# Fitting a minibinder to a Streptomyces aldehyde dehydrogenase

The surface this binder covers, on an aldehyde dehydrogenase from Streptomyces, is formed by helices lying beside beta strands. It offers nonpolar side chains, an exposed strand edge and a scattering of charges.

Target sequence, possibly a single domain of the enzyme: MWIDWSLDGVGSAGEEVEDVAAAVRAVEISVERARRAFETDSQWRTLRRAADRMQARMLDEGRKALARGEGWGTTIEGVHVRLEPRE

Starting 63-residue minibinder: MELSKEEMEEMFIKMGKNIIKKNGGKPSEKVGLSVLIIFLFGYVAIKNIGKKRHFYLYLKPIQ

Here is the predicted structure of the unmutated complex.
């Protein structure tokens, strides 16, 4: 499967991965690395909560769509995430 | 030409800090997700150093 991470006006990145668990791991690692950009716990906790919600949606909505052979995606104010099946 | 791991890390940290600064340091879901995506760009870039296939990274010019 393919993952696409996109931010309007900034860029996009994608990679081929084995499953949705790989996308969840990518988010977890990135949350931990992002701690360096935040000055306060409140800012970081807001990111953590947003990441938790995204991971939960990938594990539920994303897996269900991929099990049907369909893509899944979501957009939140210029942030885009997509999971695409391989043939 | 290629960027080192350290150069890429510094670039993505700067990008994340700029997003926070533009939003007055305000904690919001949009700001949090925007910073998360920046670090996901970094994750993909670092994970795939030296590879030519099975990933892509497209960034607008650094400001």
């Amino acid at each position: 499967m393919w993952i696409d991470w996109s931010l309007d006006g900034v860029g996009s990145a994608g990679e081929e991965v084995e499953d949705v668990a790989a996308a969840v791991r990518a988010v977890e690692i990135s949350v931990e690395r992002a701690r360096r950009a935040f000055e306060t716990d409140s800012q970081w906790r807001t990111l953590r909560r947003a990441a938790d919600r995204m991971q939960a949606r990938m594990l539920d909505e994303g897996r269900k769509a991929l099990a049907r052979g369909e893509g899944w995606g979501t957009t939140i104010e210029g942030v885009h995430v997509r999971l695409e099946p391989r043939e | 030409m290629e960027l080192s791991k350290e150069e890429m890390e510094e670039m993505f940290i700067k990008m994340g800090k700029n997003i926070i600064k533009k939003n007055g340091g305000k904690p919001s879901e949009k700001v949090g997700l925007s910073v998360l995506i920046i670090f996901l760009f970094g994750y993909v870039a670092i994970k795939n150093i030296g590879k030519k296939r099975h990933f892509y990274l497209y960034l607008k010019p650094i400001q």

The binder's second helix lies between the target's helices and strands, its first helix rests against the helical side, and its strand pairs with the exposed edge. All structures and binding effects described here are computed, not measured. Each step mutates the incumbent, meaning the best design so far.

## Step 1: Leu40Phe, Asn48Asp, Phe55Tyr

What follows from a ring and an acid in the second helix, plus a hydroxyl on the strand?

Prediction: The variant is a poorer predicted binder and is dropped. Leu40 bridges target Trp5 and the helical Ala26, Val27 and Ser30, whereas phenylalanine meets only Ile3, Trp5 and Ala13. Asp48 loses the hydrogen bond to target Glu15, which Tyr55 still touches. Either loss could matter.

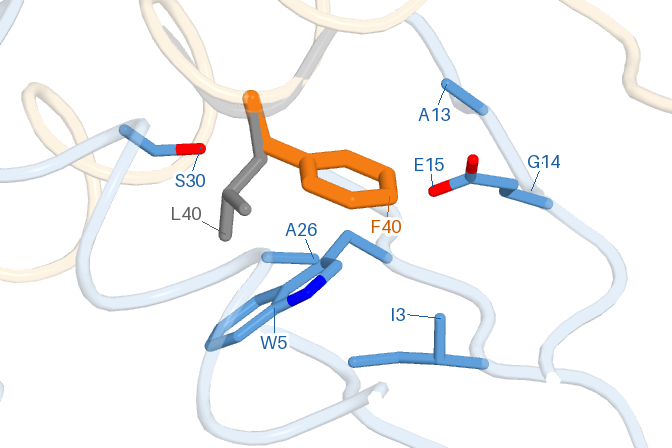
Leu40Phe near target Trp5, Ala13 and Ser30, with the old side chain gray, the new one orange and target residues blue. Here and below, any dashes link polar atoms that lie close in one sampled model; the discussion ignores those that don't recur across predictions.

## Step 2: Lys17Glu, Ile37Met, Phe41Met

How does a charge reversal in the first helix fare alongside two methionines in the second?

Prediction: It is about as good a predicted binder as the incumbent, which stays. Glu17 still touches target Ala37. Met37 gives up target Ser6 but reaches Met54 and Val81, while Met41 loses target Trp5 and Ser6. Flexible nonpolar replacements seem tolerated, though gains and losses may cancel.

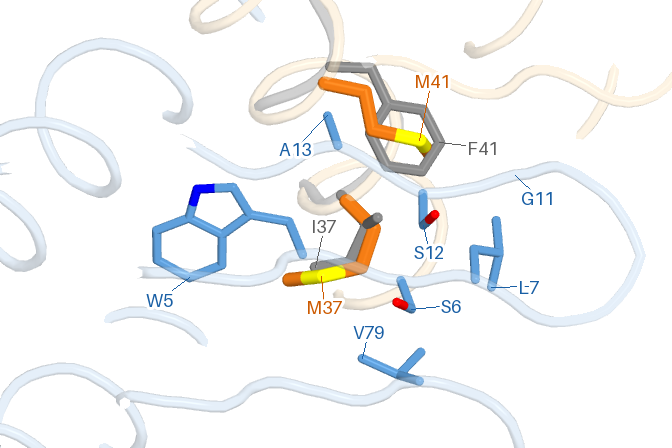
Phe41Met and Ile37Met beside target Trp5, Leu7, Ala13 and Val79.

## Step 3: Leu36Ala, Leu40Phe, Leu57Ile

What if one helical leucine shrinks, another grows, and a third, on the strand, changes its branching?

Prediction: A poorer predicted binder results, so the starting design remains. Ala36 touches only target Trp5, where leucine reaches Val27, Ser30 and Ala51. Phe40 again favors the strand side, and Ile57 keeps target Ala13. A weakened hold on the target's helices is a plausible cause.

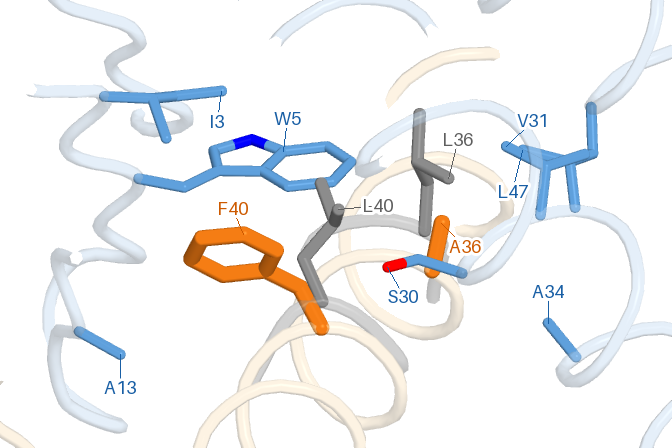
Leu40Phe and Leu36Ala among target Trp5, Ala13, Ser30 and Leu47.

## Step 4: Phe39Leu, Lys47Arg, Phe55Leu

What happens when leucines replace rings in the second helix and strand, and a helical lysine becomes arginine?

Prediction: These mutations make a poorer predicted binder and are discarded. Phe39 spreads over target Ser30, Arg33, Ala34 and Ala37. Leucine meets Ala34 and Leu47 and lacks the backbone hydrogen bond to Ser30. Arg47 and Leu55 preserve their contacts with target Glu15, so suspicion falls on position 39.

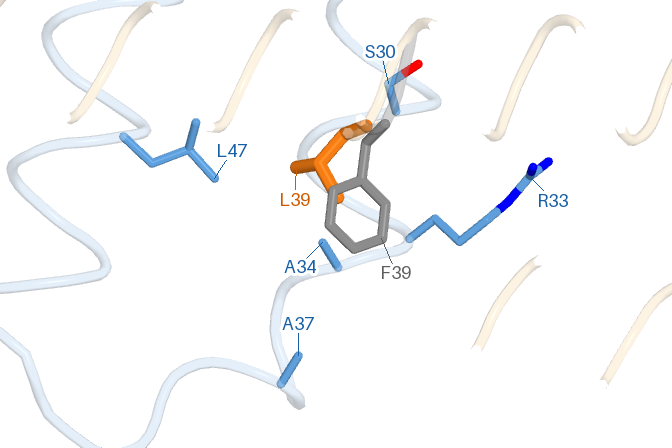
Phe39Leu against target Ser30, Arg33, Ala34, Ala37 and Leu47.

## Step 5: Leu33Met, Lys47Glu

How does the second helix respond to methionine near its start and a reversed charge near its end?

Prediction: The design becomes a poorer predicted binder, and neither mutation is kept. Met33 exchanges target Ile76 for Met54. Position 47 trades its salt bridge with target Glu15 for one with Arg33, which suggests that a new charge pair need not repay the one it displaces.

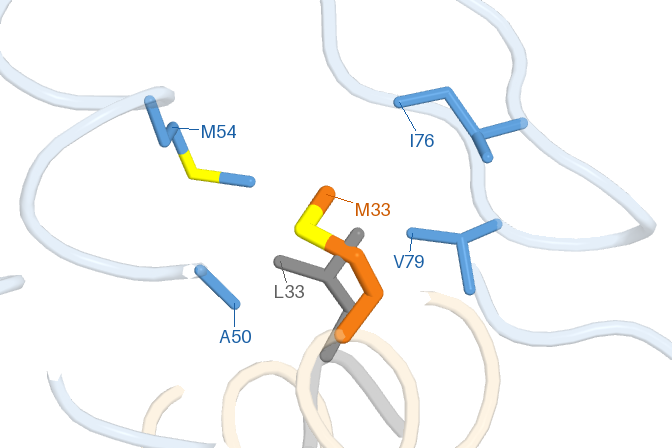
Leu33Met with target Ala50, Met54, Ile76 and Val79.

## Step 6: Pro27Val, Glu29Lys, Val44Ile

What comes of replacing a loop proline while reversing a charge and enlarging a valine in the second helix?

Prediction: This is a better predicted binder and becomes the incumbent. Binder Val27 adds target Phe38 to proline's contacts with Gln43 and Thr46. Ile44 covers target Gly14 as well as Ala13 and Glu15. Lys29 replaces a salt bridge to target Arg53 with a like-charge encounter, so the added packing may outweigh an electrostatic cost.

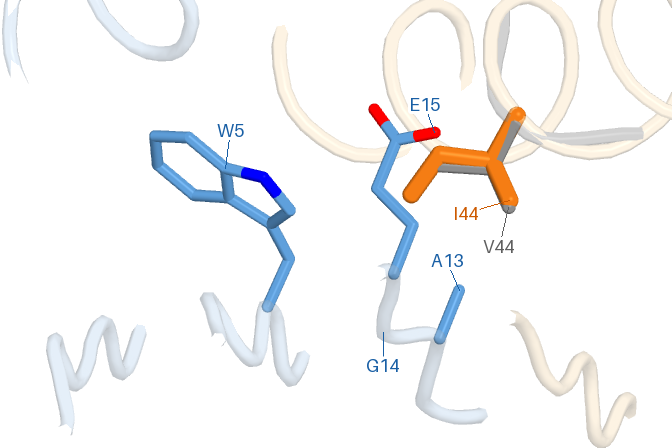
Val44Ile near target Trp5, Ala13, Gly14 and Glu15.

## Step 7: Gly16Ala, Gly42Leu, Lys60Asn

What if each helix loses a glycine and a lysine in the terminal loop becomes asparagine?

Prediction: Together they give a better predicted binder, and all are carried forward. Asn60 keeps the backbone pairing with target Val10 and adds a hydrogen bond to the backbone of Gly9. Ala16 only grazes target Ala37, and Leu42 makes no lasting target contact. Replacing flexible glycines may steady the helices, which contacts alone cannot show.

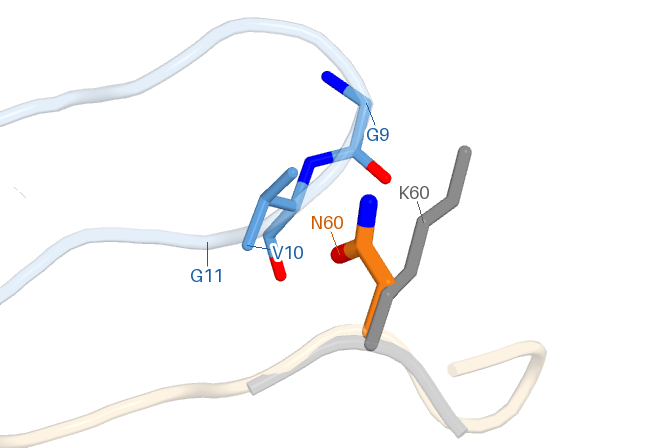
Lys60Asn beside target Gly9, Val10 and Gly11.

## Step 8: Lys17Met, Tyr43Met, Tyr58Val

How does a methionine in each helix combine with valine on the strand?

Prediction: The combination is a far poorer predicted binder and is dropped. Met17 loosens contact with target Ala37, but Met43 still meets target Ala26 and Ile29, and Val58 still pairs with target Ser12. Hydrogen bonds to target Ser30 and Glu15 vanish elsewhere. The mutated residues' own contacts hardly explain so large a decline.

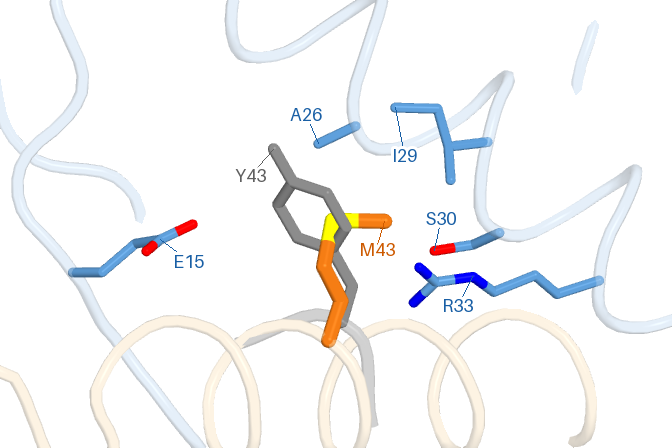
Tyr43Met near target Ala26, Ile29, Ser30 and Arg33.

## Step 9: Ile13Arg, Ile37Val, Tyr56Gln

What follows from changing an isoleucine in each helix and putting glutamine on the strand?

Prediction: The incumbent stays, as this is a poorer predicted binder. Arg13 loses isoleucine's contact with target Arg36, while Val37 keeps the same partners. Gln56 retains target Trp2 and the backbone pairing with Gly14, but lacks tyrosine's hydrogen bond to Asp4 and its broad coverage. A flat ring probably suits this strand surface.

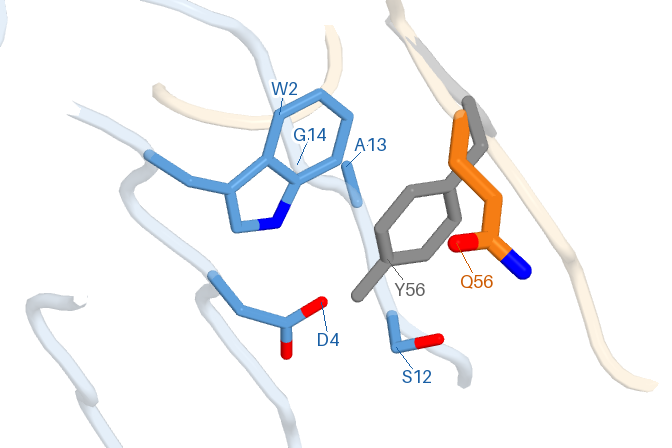
Tyr56Gln over target Trp2, Asp4, Ser12, Ala13 and Gly14.

## Step 10: Lys30Arg, Lys47Arg, Tyr58Ala

What is the effect of arginines at both ends of the second helix and alanine on the strand?

Prediction: They yield a poorer predicted binder and are not kept. Contacts with target Glu77, Glu15 and Ser12, respectively, all persist and leave the result unexplained. Binder Lys5 does approach the similarly charged target Arg33, and Tyr58 might support the binder's own fold.

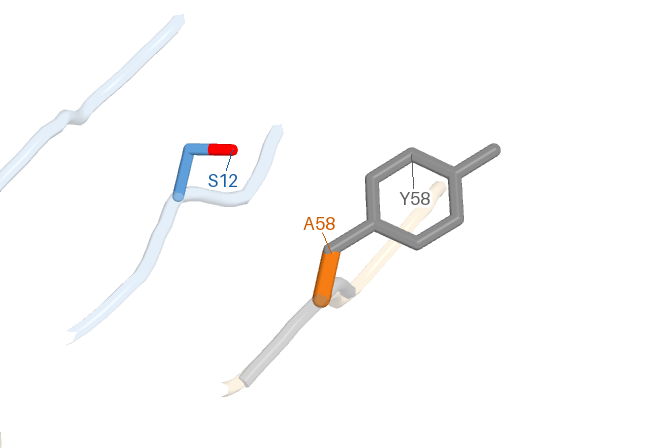
Tyr58Ala next to target Ser12.

## Step 11: Ser34Tyr, Phe41Asn, Ile44Asn

What happens when the second helix takes on a tyrosine and two asparagines?

Prediction: A far poorer predicted binder emerges and is set aside. Asn41 keeps only target Ala13, losing Trp5, Gly11 and Ser12. Asn44 hydrogen-bonds to the backbone of target Gly14 but leaves Ala13, and Tyr34 adds target Val10. Those gains apparently cannot replace nonpolar cover over the strands.

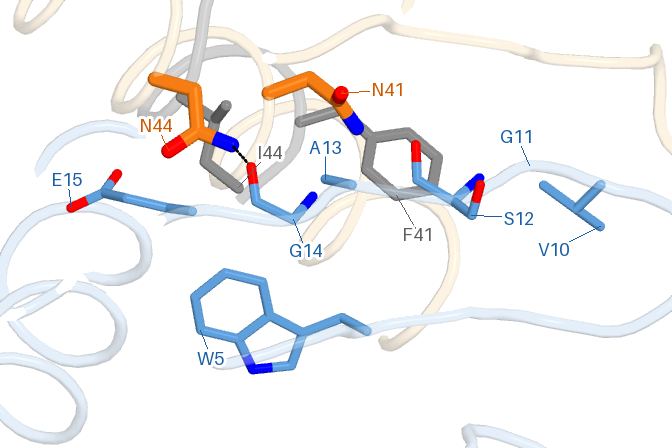
Phe41Asn and Ile44Asn by target Trp5 and the stretch from Val10 to Glu15.

## Step 12: Ile13Met, Val35Phe

How does the design fare with one nonpolar swap in each helix?

Prediction: It is a far poorer predicted binder, so the incumbent holds. Met13 shifts from target Arg36 to Ala37. Phe35 keeps target Phe38 but exchanges Leu47 for Ala37, which binder Lys17 no longer touches. The ring may be too bulky for valine's place, although neither mutation is tested alone.

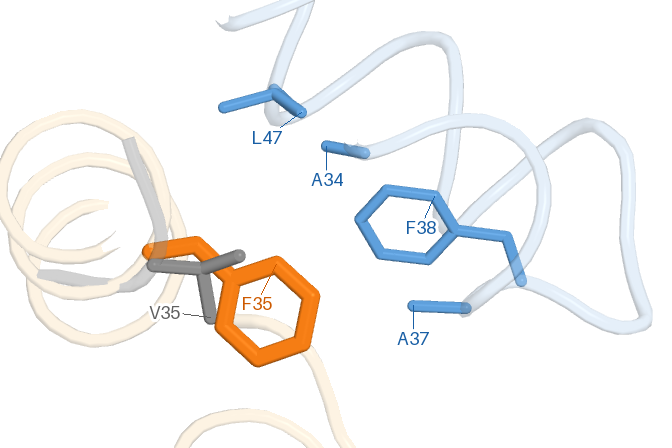
Val35Phe among target Ala34, Ala37, Phe38 and Leu47.

## Step 13: Leu33Ile, Leu36Val, Leu40Asn

What if three leucines along one face of the second helix are all replaced?

Prediction: The result is a far poorer predicted binder and is discarded. Ile33 swaps target Ile76 for Val79. The shorter Val36 meets target Val31 and Leu47 but loses Val27, Ser30 and Ala51. Asn40 hydrogen-bonds to target Ser30 while leaving Ala26 and Val27. Burying an amide in this largely nonpolar site is probably costly.

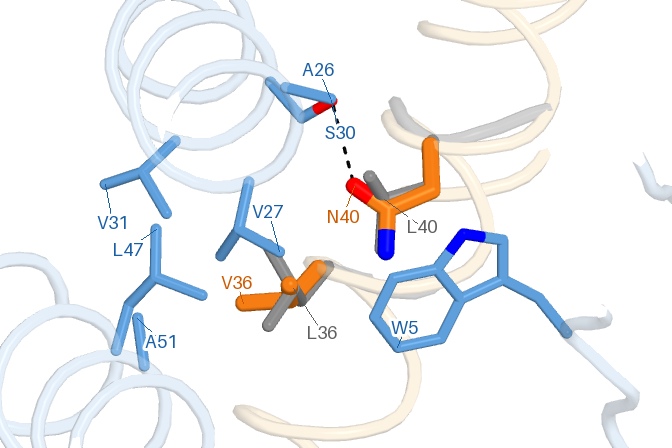
Leu36Val and Leu40Asn with target Trp5, Val27, Ser30 and Leu47.

## Step 14: Leu36Thr, Phe39Ile, Tyr43Asn

What do three smaller side chains do in the middle of the second helix?

Prediction: They make a far poorer predicted binder, and none is retained. Thr36 merely brushes leucine's former partners. Ile39 loses target Ala37 and the backbone hydrogen bond to Ser30. Asn43 leaves target Ala26 and Ile29 to hydrogen-bond with Ser30 and Arg33. Again, polar bonds seem a weak substitute for close packing.

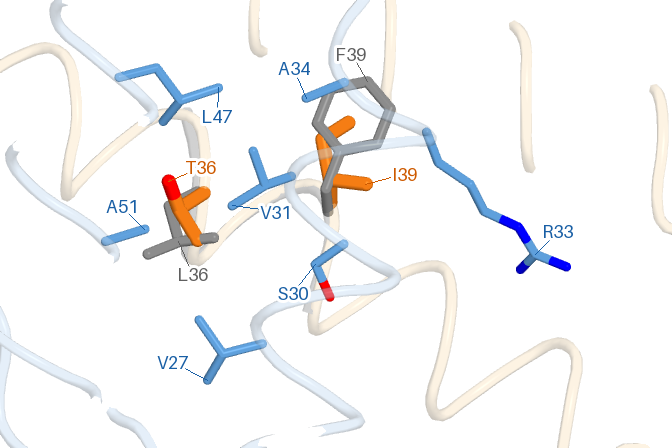
Phe39Ile and Leu36Thr facing target Val27, Ser30, Ala34 and Leu47.

## Step 15: Gly32Ala, Ile49Lys

What comes of adding a methyl group to the second helix and a charge to the following loop?

Prediction: The pair produces a better predicted binder, the new incumbent. Where glycine only skims target Leu47, Ala32 rests against both Thr46 and Leu47, plausibly filling a small gap while favoring the helix. Position 49 has no stable target contact before or after, but lysine could still contribute indirectly.

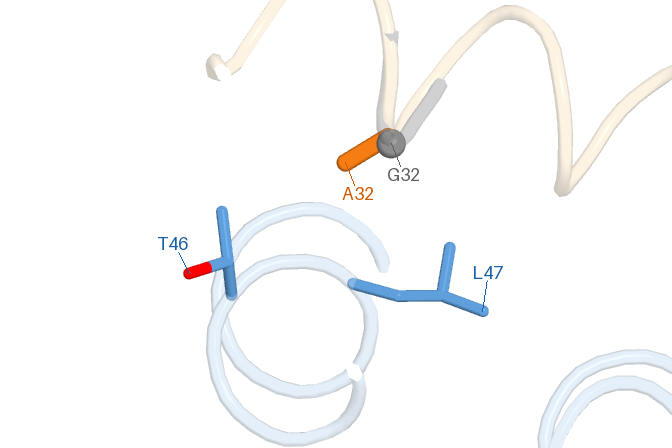
Gly32Ala against target Thr46 and Leu47.

## Step 16: Phe39Ala, Ile44Val, Asn60Leu

How does trimming two side chains on the second helix combine with leucine in the terminal loop?

Prediction: This variant is a poorer predicted binder and goes no further. Ala39 touches only target Ser30, and Val44 only target Ala13. Leu60 keeps the backbone pairing with target Val10, but its side chain cannot hydrogen-bond to Gly9. Each mutation removes an interaction, so they may share the cost.

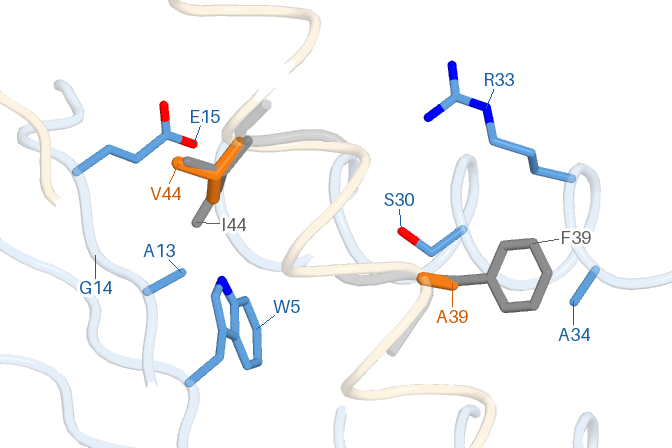
Ile44Val and Phe39Ala near target Ala13, Glu15, Ser30 and Ala34.

## Step 17: Leu36Phe, Phe39Trp, Lys47His

What happens with new or larger rings at three sites on the second helix?

Prediction: The mutations are rejected, giving a far poorer predicted binder. Phe36 gains target Trp5, Ser30 and Val31 but loses Ala51 and Met54. Trp39 retains only target Arg33, and His47 forfeits the salt bridge to target Glu15. Binder Ser34 and Ile38 also leave target Leu7, suggesting that the bulk unseats the helix.

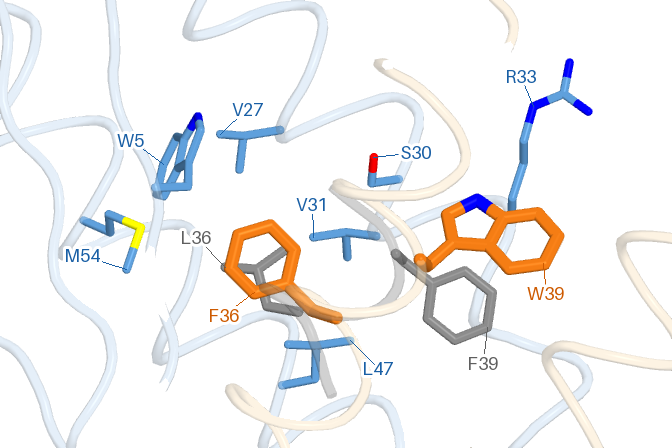
Leu36Phe and Phe39Trp among target Trp5, Ser30, Arg33 and Met54.

## Step 18: Ile37Ala, Phe41Tyr, Tyr56Phe

What if the second helix gains an alanine and a hydroxyl while the strand loses a hydroxyl?

Prediction: Compared with the incumbent, which stays, this is a poorer predicted binder. Ala37 keeps target Leu7 but loses Trp5 and Val79. Phe56 covers the same surface as tyrosine without the hydrogen bond to target Asp4. Tyr41 adds hydrogen bonds to the target backbone at Trp5, Leu7 and Gly11, apparently too little to compensate.

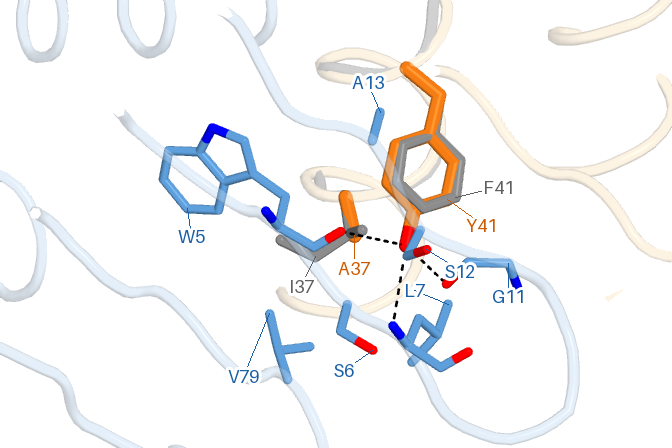
Phe41Tyr and Ile37Ala beside target Trp5, Leu7, Gly11 and Val79.

## The resulting design

The best design comes from step 15 and is a far better predicted binder than the start, with a confidently modelled interface. It carries Gly16Ala, Pro27Val, Glu29Lys, Gly32Ala, Gly42Leu, Val44Ile, Ile49Lys and Lys60Asn.

Final sequence: MELSKEEMEEMFIKMAKNIIKKNGGKVSKKVALSVLIIFLFLYIAIKNKGKKRHFYLYLNPIQ

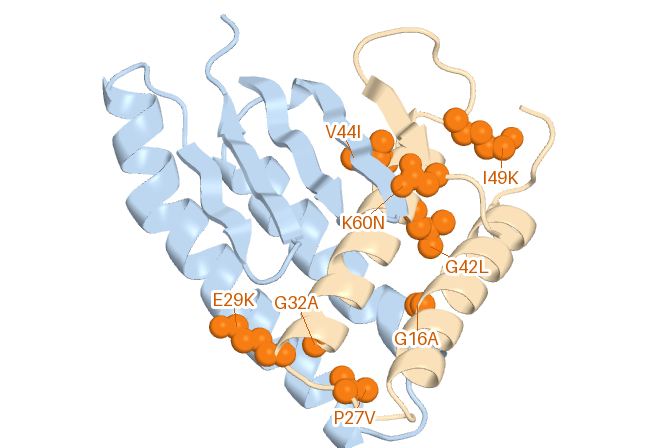
The final complex, with the target pale blue, the binder pale orange and side chains that differ from the start as orange spheres.

## What this target wants from a binder

The predictions favor a closely fitted nonpolar second helix, although grouped mutations make each position's role an inference. Binder Leu36, Phe39 and Leu40 carry the contact with the target's helices, supported by a compact Val35 and by Tyr43. Toward the target's strands, Ile37, Phe41 and Ile44 supply substantial nonpolar side chains, with methionines tolerated together at 37 and 41.

Around this core, the favored designs keep binder Lys47 and Asn48 facing target Glu15, and Tyr56 offering both a ring and a hydroxyl near target Asp4. They also retain Tyr58 and the backbone pairing along the strand. Predicted gains accompany modest changes at binder Val27, Ala32, Ile44 and Asn60, and the replacement of helical glycines.

The predictions argue against shrinking or enlarging the core side chains at 36, 39 and 40, placing a ring at 35, or making the nonpolar face polar, even where a new hydrogen bond forms.